Researcher: The target is a DUF3284 domain-containing protein from Lapidilactobacillus: MKIQQKLNIPTNFFYRKIVDSVLYDIRTQTGDTISEEQLEGYSYIKQFTKTTSARITITKLVPNEAYYYTTHSNQSDFDVKYEMKSLGNHQTEVIYQENTQSQGGFIRQMNDVLVGSILGFVRRRNFKKMLLQIEQSY

The starting design is an 89-residue minibinder: MFQVIAMLNIRHLMGDLIPVALKIFETLEEVREFLKDLVQEFFGEPGEEEVYRGDNFTIIVFYSKDGKDVLIAIIYPRTEEEAAELLAQ

A model of the two together, with the target as the first chain:
């Protein structure tokens, strides 16, 4: 999935929102309070239920330019890339890309075209809604 | 028989669908109770819902109260034979 969206906010504001969210998640999940400079290469376990977890690894962090991470679980692997670019006049272009590798029956059973289309629509809409919420917080 | 596939989409992992359940139930009442409990576990306070119906599936999208997190449930009606085949995998 690839999404490109223009936001009426400065790029450093968008980048800060991403980093603050990541640092908060690490503190919540691990109890570790780490600095932004320690984020690249950092890996932690995120627990969703008593039985469902994923390993998150931050693979790239370039201030005001890029945030990449991977998610590894028994069910799926995600490779996520955020890129951001100032357009001037307090505007930012955000480019989001994800690649997904499914593992086993969950994804095989979602091979219906109509189901896949609905899931894709919901995911794209929810992502754009999140970007607009960041914009509105400015 | 009803097969439920539930997936969590969390704001800061954006785009990730984290599978959190794959289960088979006998009745829709059991499905509804399970999904209610699952929404309570992840969000505490339920938000809005959206329903998408097809001939051979129902998709329910559960939102957190602030609308930032999403639980997606796919419900497939299944015969006893289909359910047995799925459980044998």
């Amino acid at each position: 999935m690839k999404i490109q969206q223009k936001l009426n906010i400065p790029t450093n504001f968008f980048y800060r929102k991403i980093v603050d969210s990541v640092l908060y998640d690490i503190r919540t999940q691990t109890g570790d309070t780490i600095s932004e400079e320690q984020l690249e290469g950092y890996s932690y376990i995120k627990q969703f239920t008593k039985t469902t977890s994923a390993r998150i690894t931050i693979t790239k962090l370039v201030p005001n330019e890029a945030y990449y991470y991977t998610t590894h679980s028994n069910q799926s692997d995600f490779d996520v890339k955020y890129e951001m670019k100032s357009l001037g006049n307090h505007q930012t272009e955000v480019i989001y890309q994800e690649n997904t590798q499914s593992q086993g029956g969950f994804i095989r059973q979602m091979n219906d075209v109509l189901v896949g289309s609905i899931l894709g629509f919901v995911r794209r809409r929810n992502f754009k809604k999140m970007l607009l919420q960041i914009e509105q917080s400015y | 028989m009803f097969q439920v596939i539930a997936m969590l989409n969390i704001r800061h992992l954006m785009g990730d669908l984290i599978p959190v359940a794959l289960k088979i139930f006998e009745t829709l009442e059991e499905v509804r109770e399970f999904l209610k409990d699952l929404v309570q576990e992840f969000f505490g306070e339920p938000g809005e819902e959206e329903v998408y119906r097809g001939d051979n599936f129902t998709i329910i999208v559960f939102y957190s109260k602030d609308g930032k997190d999403v639980l997606i449930a796919i419900i497939y009606p299944r015969t006893e034979e289909e359910a047995a085949e799925l459980l044998a995998q």

How does it sit?

Modeller: The binder's loop at residues 11–17 lies against target Tyr69, Phe78 and Arg123, and the flanking strands meet target Phe48. The binder's sheet covers a helical stretch of the target that includes Val115, Ile118, Leu119 and Val122. All structures and binding changes here are computed, and none has been checked by measurement.

Researcher: What does Asp16→Pro do in the binder's loop?

Modeller: Asp16 hydrogen-bonds to target Thr71 and touches target Phe78, close to the target's acidic Glu98. The substitution is predicted to be beneficial and enters the baseline. Proline rests against target Phe78, Val80 and Glu98. Aspartate may fit poorly because its short side chain holds a charge near another acid in a partly nonpolar site.

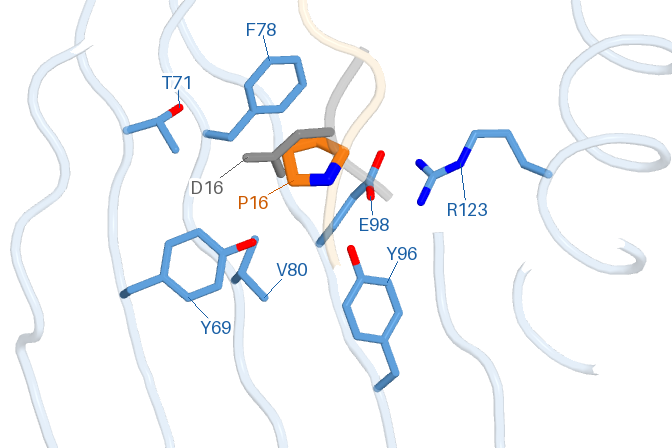
Asp16→Pro beside target Phe78, Val80 and Glu98, with the old side chain gray, the new one orange and target residues blue. In every panel, a dashed line is a polar contact in that particular model; only those that persist from model to model count as bonds in the text.

Researcher: What about Glu50→Tyr/Ile59→Met in the sheet?

Modeller: Glu50 forms a salt bridge with target Arg125, and Ile59 meets target Val115 and Ile118. The modelled interface deteriorates sharply, so the baseline stays. Met59 keeps those contacts and adds target Leu119, but Tyr50 finds no stable partner. The lost salt bridge is the likelier cause, though neither substitution is isolated.

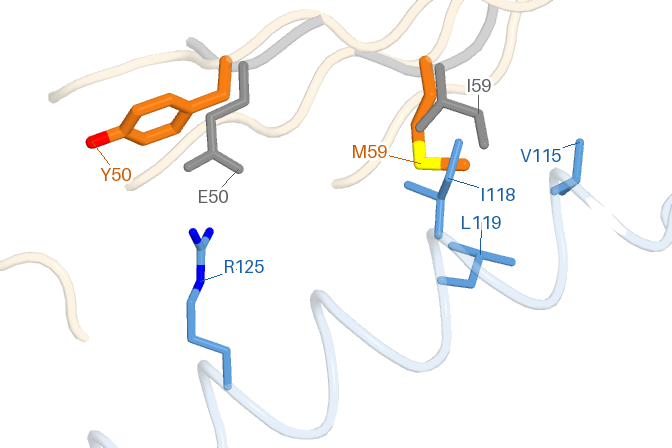
Glu50→Tyr/Ile59→Met with target Val115, Ile118, Leu119 and Arg125.

Researcher: And Pro19→Val, on the second strand?

Modeller: Pro19 leans on target Phe106. The change is predicted to be neutral and is not kept. Valine holds that contact and adds target Gln75, suggesting that another small nonpolar residue serves equally well.

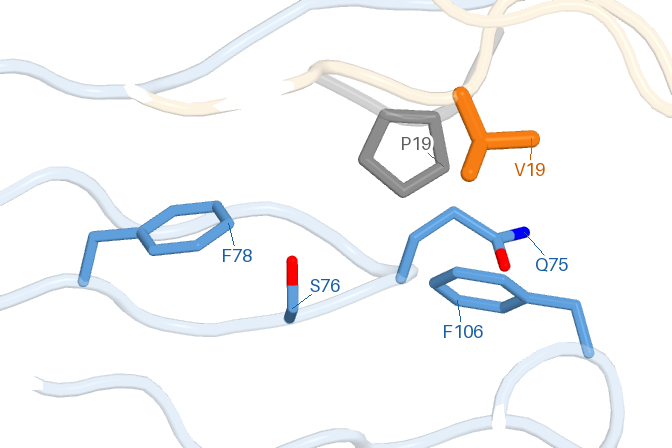
Pro19→Val near target Gln75 and Phe106.

Researcher: How does Pro16→Ala/Pro19→Ile/Ile74→Val compare?

Modeller: Pro16 touches target Phe78, Val80 and Glu98; Pro19, target Phe106; and Ile74, target Met110, Val115 and Leu119. This variant comes out level in the prediction, leaving the baseline unchanged. Ala16 and Val74 cover less surface, but Ala16 gains backbone hydrogen bonds to target Tyr69 and Tyr96, and Ile19 reaches target Gln75. Gains and losses may cancel.

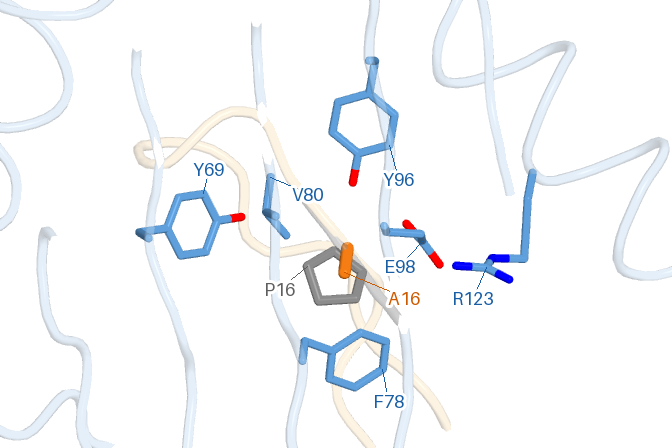
Pro16→Ala among target Tyr69, Phe78, Val80 and Tyr96.

Researcher: What happens with Gln3→Glu/Pro16→Ala/Tyr52→Phe?

Modeller: Gln3 hydrogen-bonds to target Gln109, Pro16 sits as before, and the sheet's Tyr52 covers target Ile118 and Val122. The variant is a poorer predicted binder and is dropped. Glu3 loses the hydrogen bond, Ala16 retains only target Phe78, and Phe52 adds target Phe121. Since Ala16 also appears in a neutral variant, the lost bond or tyrosine hydroxyl may matter more.

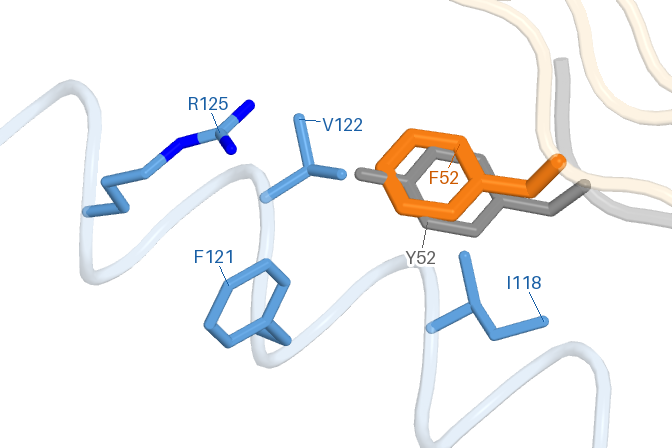
Tyr52→Phe against target Ile118, Phe121 and Val122.

Researcher: What about Arg78→Lys?

Modeller: Arg78 lies in a binder loop without lasting target contact. The prediction is essentially unchanged, as is the baseline. Lysine likewise finds no partner, probably because the position is outside the interface.

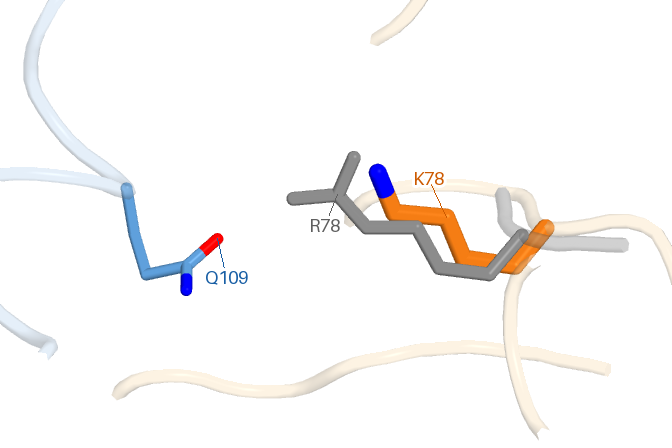
Arg78→Lys with target Gln109.

Researcher: And Asn56→Arg?

Modeller: Asn56 is another loop residue with no regular partner on the target. The substitution is predicted to be neutral and is left out. Arginine does not engage the target either, so its charge apparently adds nothing.

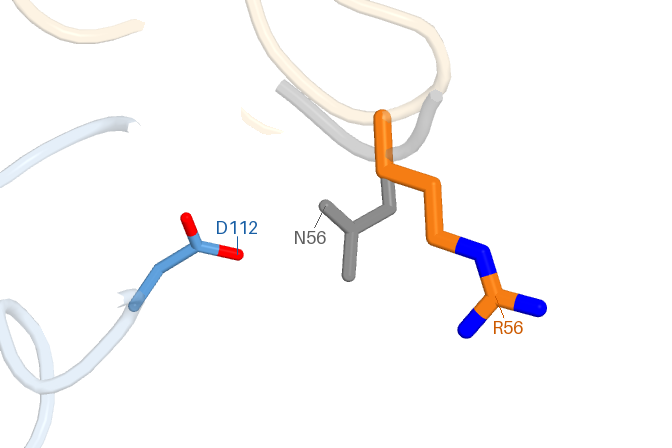
Asn56→Arg with target Asp112.

Researcher: How does Phe42→Leu/Phe57→Arg/Tyr63→Phe fare?

Modeller: Phe42, on the binder's helix, touches target Thr49. In the sheet, Phe57 covers target Leu114, Val115 and Ile118, while Tyr63 hydrogen-bonds to target Arg125 and touches target Asn126. The variant comes out far behind in the prediction and is discarded. Leu42 keeps its contact, Arg57 trades target Val115 and Ile118 for a salt bridge to target Asp112, and Phe63 loses the hydrogen bond. The new ion pair seemingly cannot repay those losses.

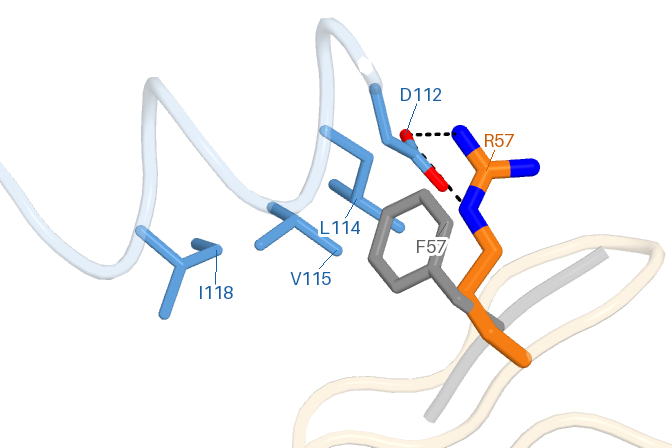
Phe57→Arg beside target Asp112, Leu114, Val115 and Ile118.

Researcher: What does Ile10→Asp/Leu22→Asp do?

Modeller: On the strands flanking the binder's loop, Ile10 contacts target Phe48 and Leu22 only grazes target Gln109. The modelled interface improves, and both substitutions join the baseline. Asp10 still meets target Phe48 and forms a salt bridge with target Lys46, while Asp22 has no lasting contact. The charge pairing is a plausible reason, but the individual contributions are not separated.

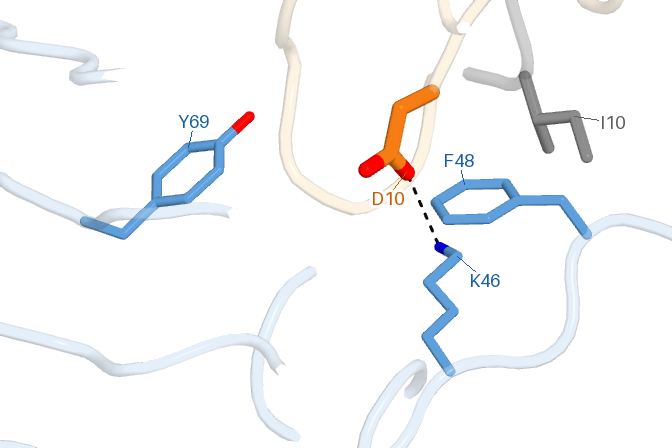
Ile10→Asp near target Lys46 and Phe48.

Researcher: What about Leu8→Ser/Tyr52→Glu/Gln89→Lys?

Modeller: Leu8 rests on target Phe48, Tyr52 covers target Ile118 and Val122, and the terminal Gln89 brushes target Arg108. Together they are predicted to be deleterious and are not retained. Ser8 loses its contact, Glu52 keeps only target Ile118, and Lys89 brings positive charge near target Arg108. Reduced nonpolar burial and repulsion could both contribute.

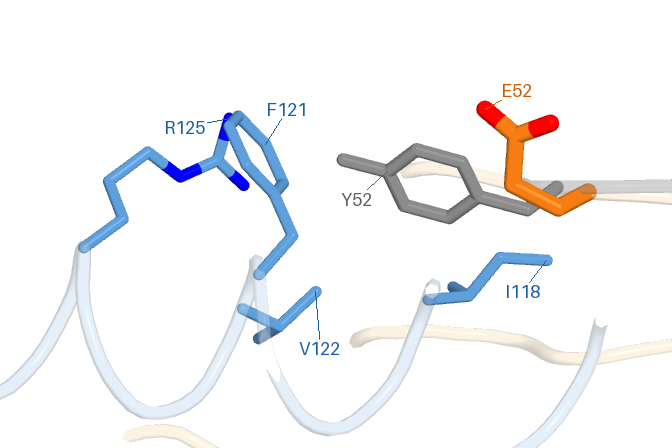
Tyr52→Glu with target Ile118 and Val122.

Researcher: And Met7→Leu, on the first strand?

Modeller: Met7 touches target Phe106 in this baseline. The variant is a comparable predicted binder, so methionine stays. Leucine meets target Met110 and Leu119 instead, which looks like an even exchange of hydrophobic contacts.

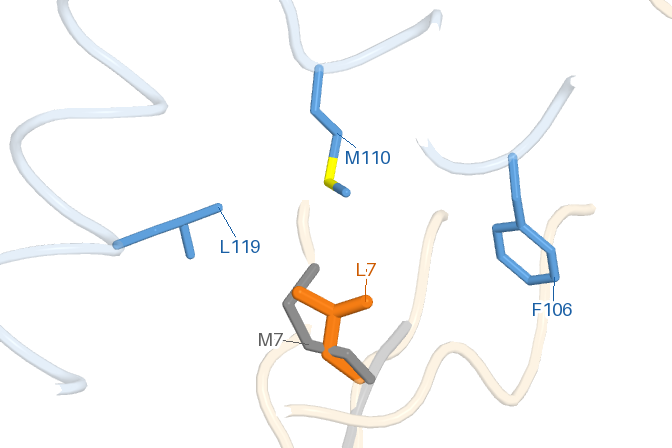
Met7→Leu among target Phe106, Met110 and Leu119.

Researcher: What happens with Ile5→Ser/Phe42→Arg/Glu50→Gly?

Modeller: Ile5 lies against target Gln109, Phe42 touches target Thr49, and Glu50 pairs with target Arg125. This is a much poorer predicted binder, and the baseline stands. Ser5 and Arg42 only skim the target, and Gly50 gives up the salt bridge. That loss again accompanies a large drop, although glycine may also destabilize the strand and the other substitutions may share the blame.

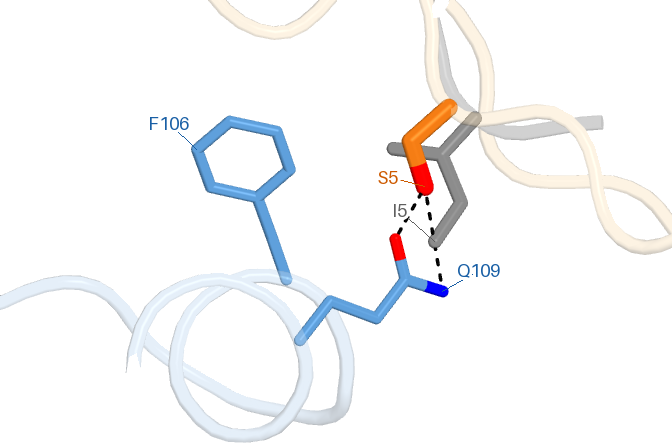
Ile5→Ser near target Phe106 and Gln109.

Researcher: How about Leu13→Ile/Ile18→Phe/Glu41→Thr?

Modeller: Leu13 meets target Tyr69, Ile18 meets target Phe48 and Phe78, and the helix residue Glu41 touches target Thr49 and hydrogen-bonds to the backbone of target Lys50. The combination is predicted to be neutral and is set aside. Ile13 adds target Lys46 and Ile56, and Phe18 adds target Ala54 and Thr71, but Thr41 disengages. The extra packing may just offset the loss.

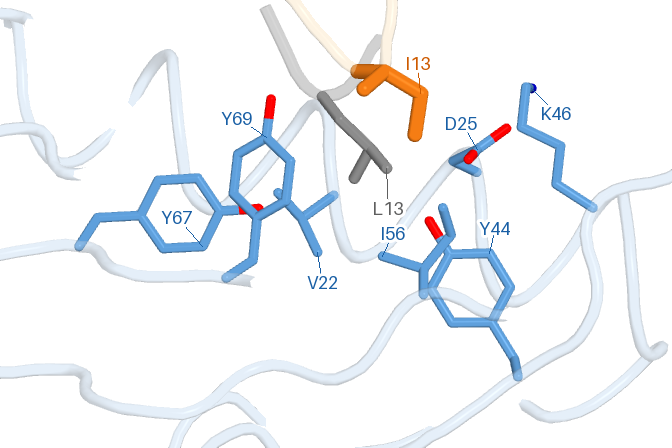
Leu13→Ile among target Lys46, Ile56 and Tyr69.

Researcher: And Pro16→Asn/Ile18→Val/Glu41→Asp?

Modeller: Pro16 rests on target Phe78 and Val80, with Ile18 and Glu41 placed as just described. The modelled interface holds steady, and the baseline is retained. Asn16 adds hydrogen bonds to target Thr71, Tyr96 and Glu98, whereas Val18 loses target Phe78 and Asp41 falls out of contact. New polar bonds may compensate for the shorter side chains.

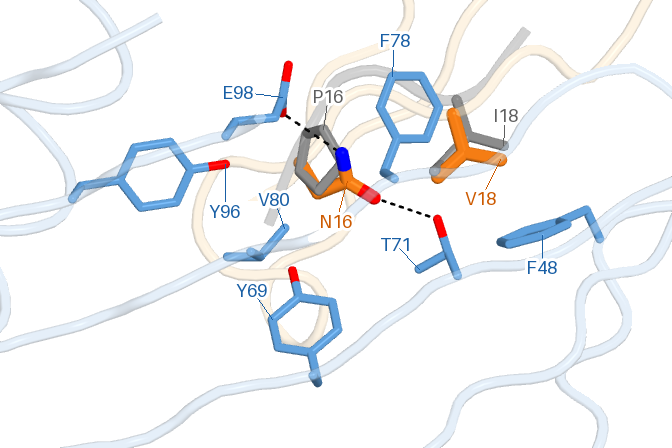
Pro16→Asn/Ile18→Val with target Phe48, Thr71, Phe78 and Glu98.

Researcher: What does His12→Ile do?

Modeller: His12, in the binder's loop, lies against target Tyr24 and Asp25. The variant comes out about even in the prediction and is not adopted. Isoleucine keeps both partners and adds a backbone hydrogen bond to target Ser21, so the imidazole ring appears dispensable.

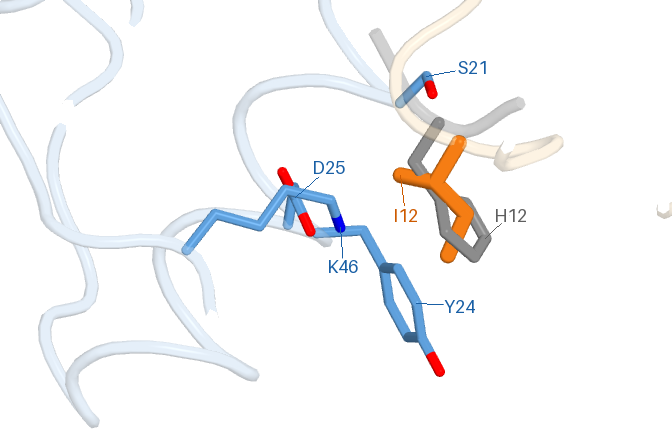
His12→Ile beside target Ser21, Tyr24 and Asp25.

Researcher: How does His12→Tyr/Phe42→Leu/Val70→Tyr compare?

Modeller: His12 has those same partners, Phe42 touches target Thr49, and Val70, on the fifth strand, hardly reaches target Asn126. The variant comes out ahead in the prediction and becomes the baseline. Tyr12 keeps histidine's contacts, Leu42 only brushes the target, and Tyr70 settles against target Asn126. The larger aromatic side chains may fill space better, but no single substitution can be credited.

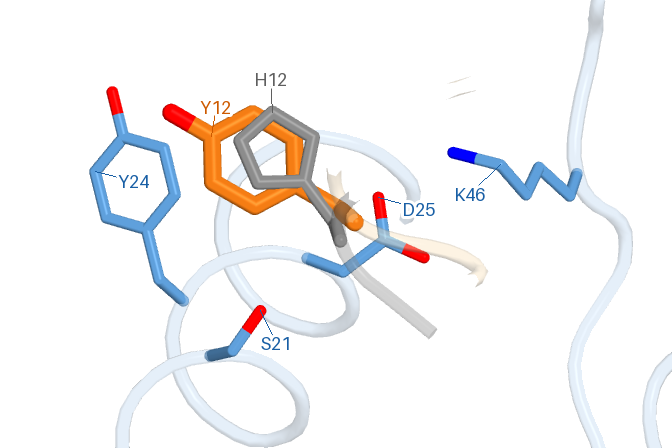
His12→Tyr beside target Tyr24 and Asp25.

Researcher: What about Met7→Ile/Tyr52→Asp/Ile72→Val?

Modeller: All are sheet positions: Met7 touches target Phe106 and Leu119, Tyr52 covers target Ile118 and Val122, and Ile72 meets target Leu119. The set is predicted to be strongly deleterious and is dropped. Ile7 keeps only target Leu119, Val72 shifts to target Val122, and Asp52 loses contact. Uncovering the target's hydrophobic surface probably costs most, though the effects are entangled.

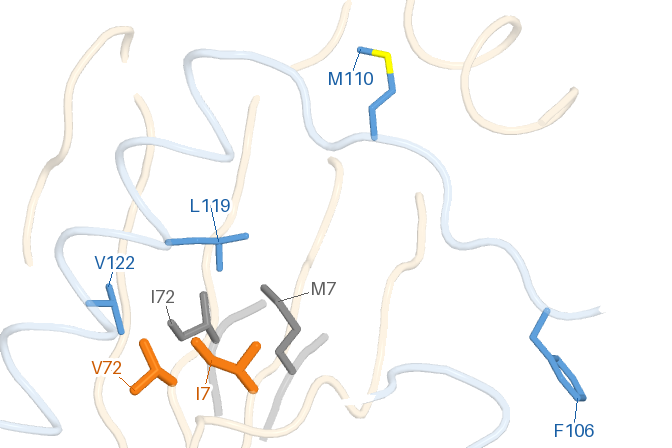
Met7→Ile/Ile72→Val with target Phe106, Leu119 and Val122.

Researcher: And Pro16→Glu?

Modeller: Pro16 still sits on target Phe78 and Val80. The substitution is predicted to be neutral, and proline stays. Glutamate keeps both contacts and hydrogen-bonds to target Thr71. Negative charge alone therefore seems not to explain aspartate's showing here; the longer side chain may place its carboxylate more comfortably.

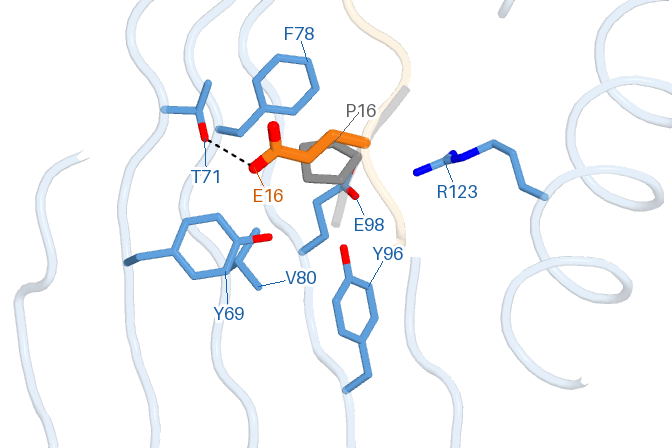
Pro16→Glu among target Thr71, Phe78, Val80 and Glu98.

Researcher: Which design ranks highest overall?

Modeller: The one carrying Ile10→Asp/His12→Tyr/Asp16→Pro/Leu22→Asp/Phe42→Leu/Val70→Tyr, a far better predicted binder than the start: MFQVIAMLNDRYLMGPLIPVADKIFETLEEVREFLKDLVQELFGEPGEEEVYRGDNFTIIVFYSKDGKDYLIAIIYPRTEEEAAELLAQ

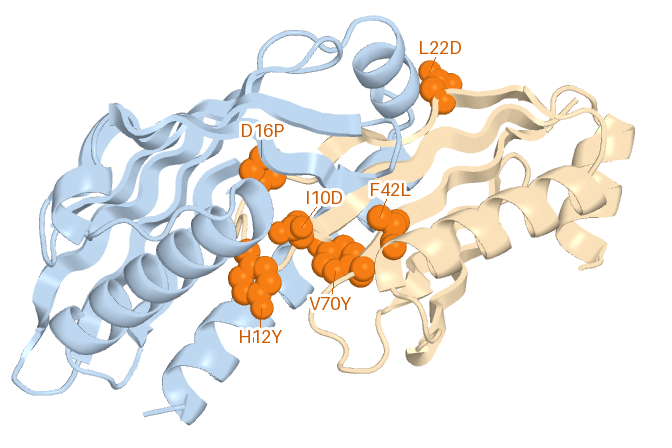
The final complex, with the target pale blue, the binder pale orange and side chains that differ from the start as orange spheres.

Researcher: What does this target want from a binder?

Modeller: Around the binder's loop, the predictions favor proline over aspartate at position 16, against target Phe78 and Val80. Glutamate does about as well as proline, as do alanine and asparagine in some combinations. They also favor variants with Asp10 beside target Lys46 and tyrosines at 12 and 70, though each of these comes with other substitutions. Positions 7, 13, 18 and 19 appear to accept alternative nonpolar side chains, without a predicted gain.

Across the sheet, the predictions favor keeping aromatic Tyr52 and Phe57, with aliphatic neighbours at 59, 72 and 74, over the target's hydrophobic stretch from Leu114 to Val122. At its edge, they favor Glu50 and Tyr63 as polar partners for target Arg125. The evidence there comes from combined substitutions, but it argues consistently against putting charged residues at 52 or 57 and against removing the acid at 50.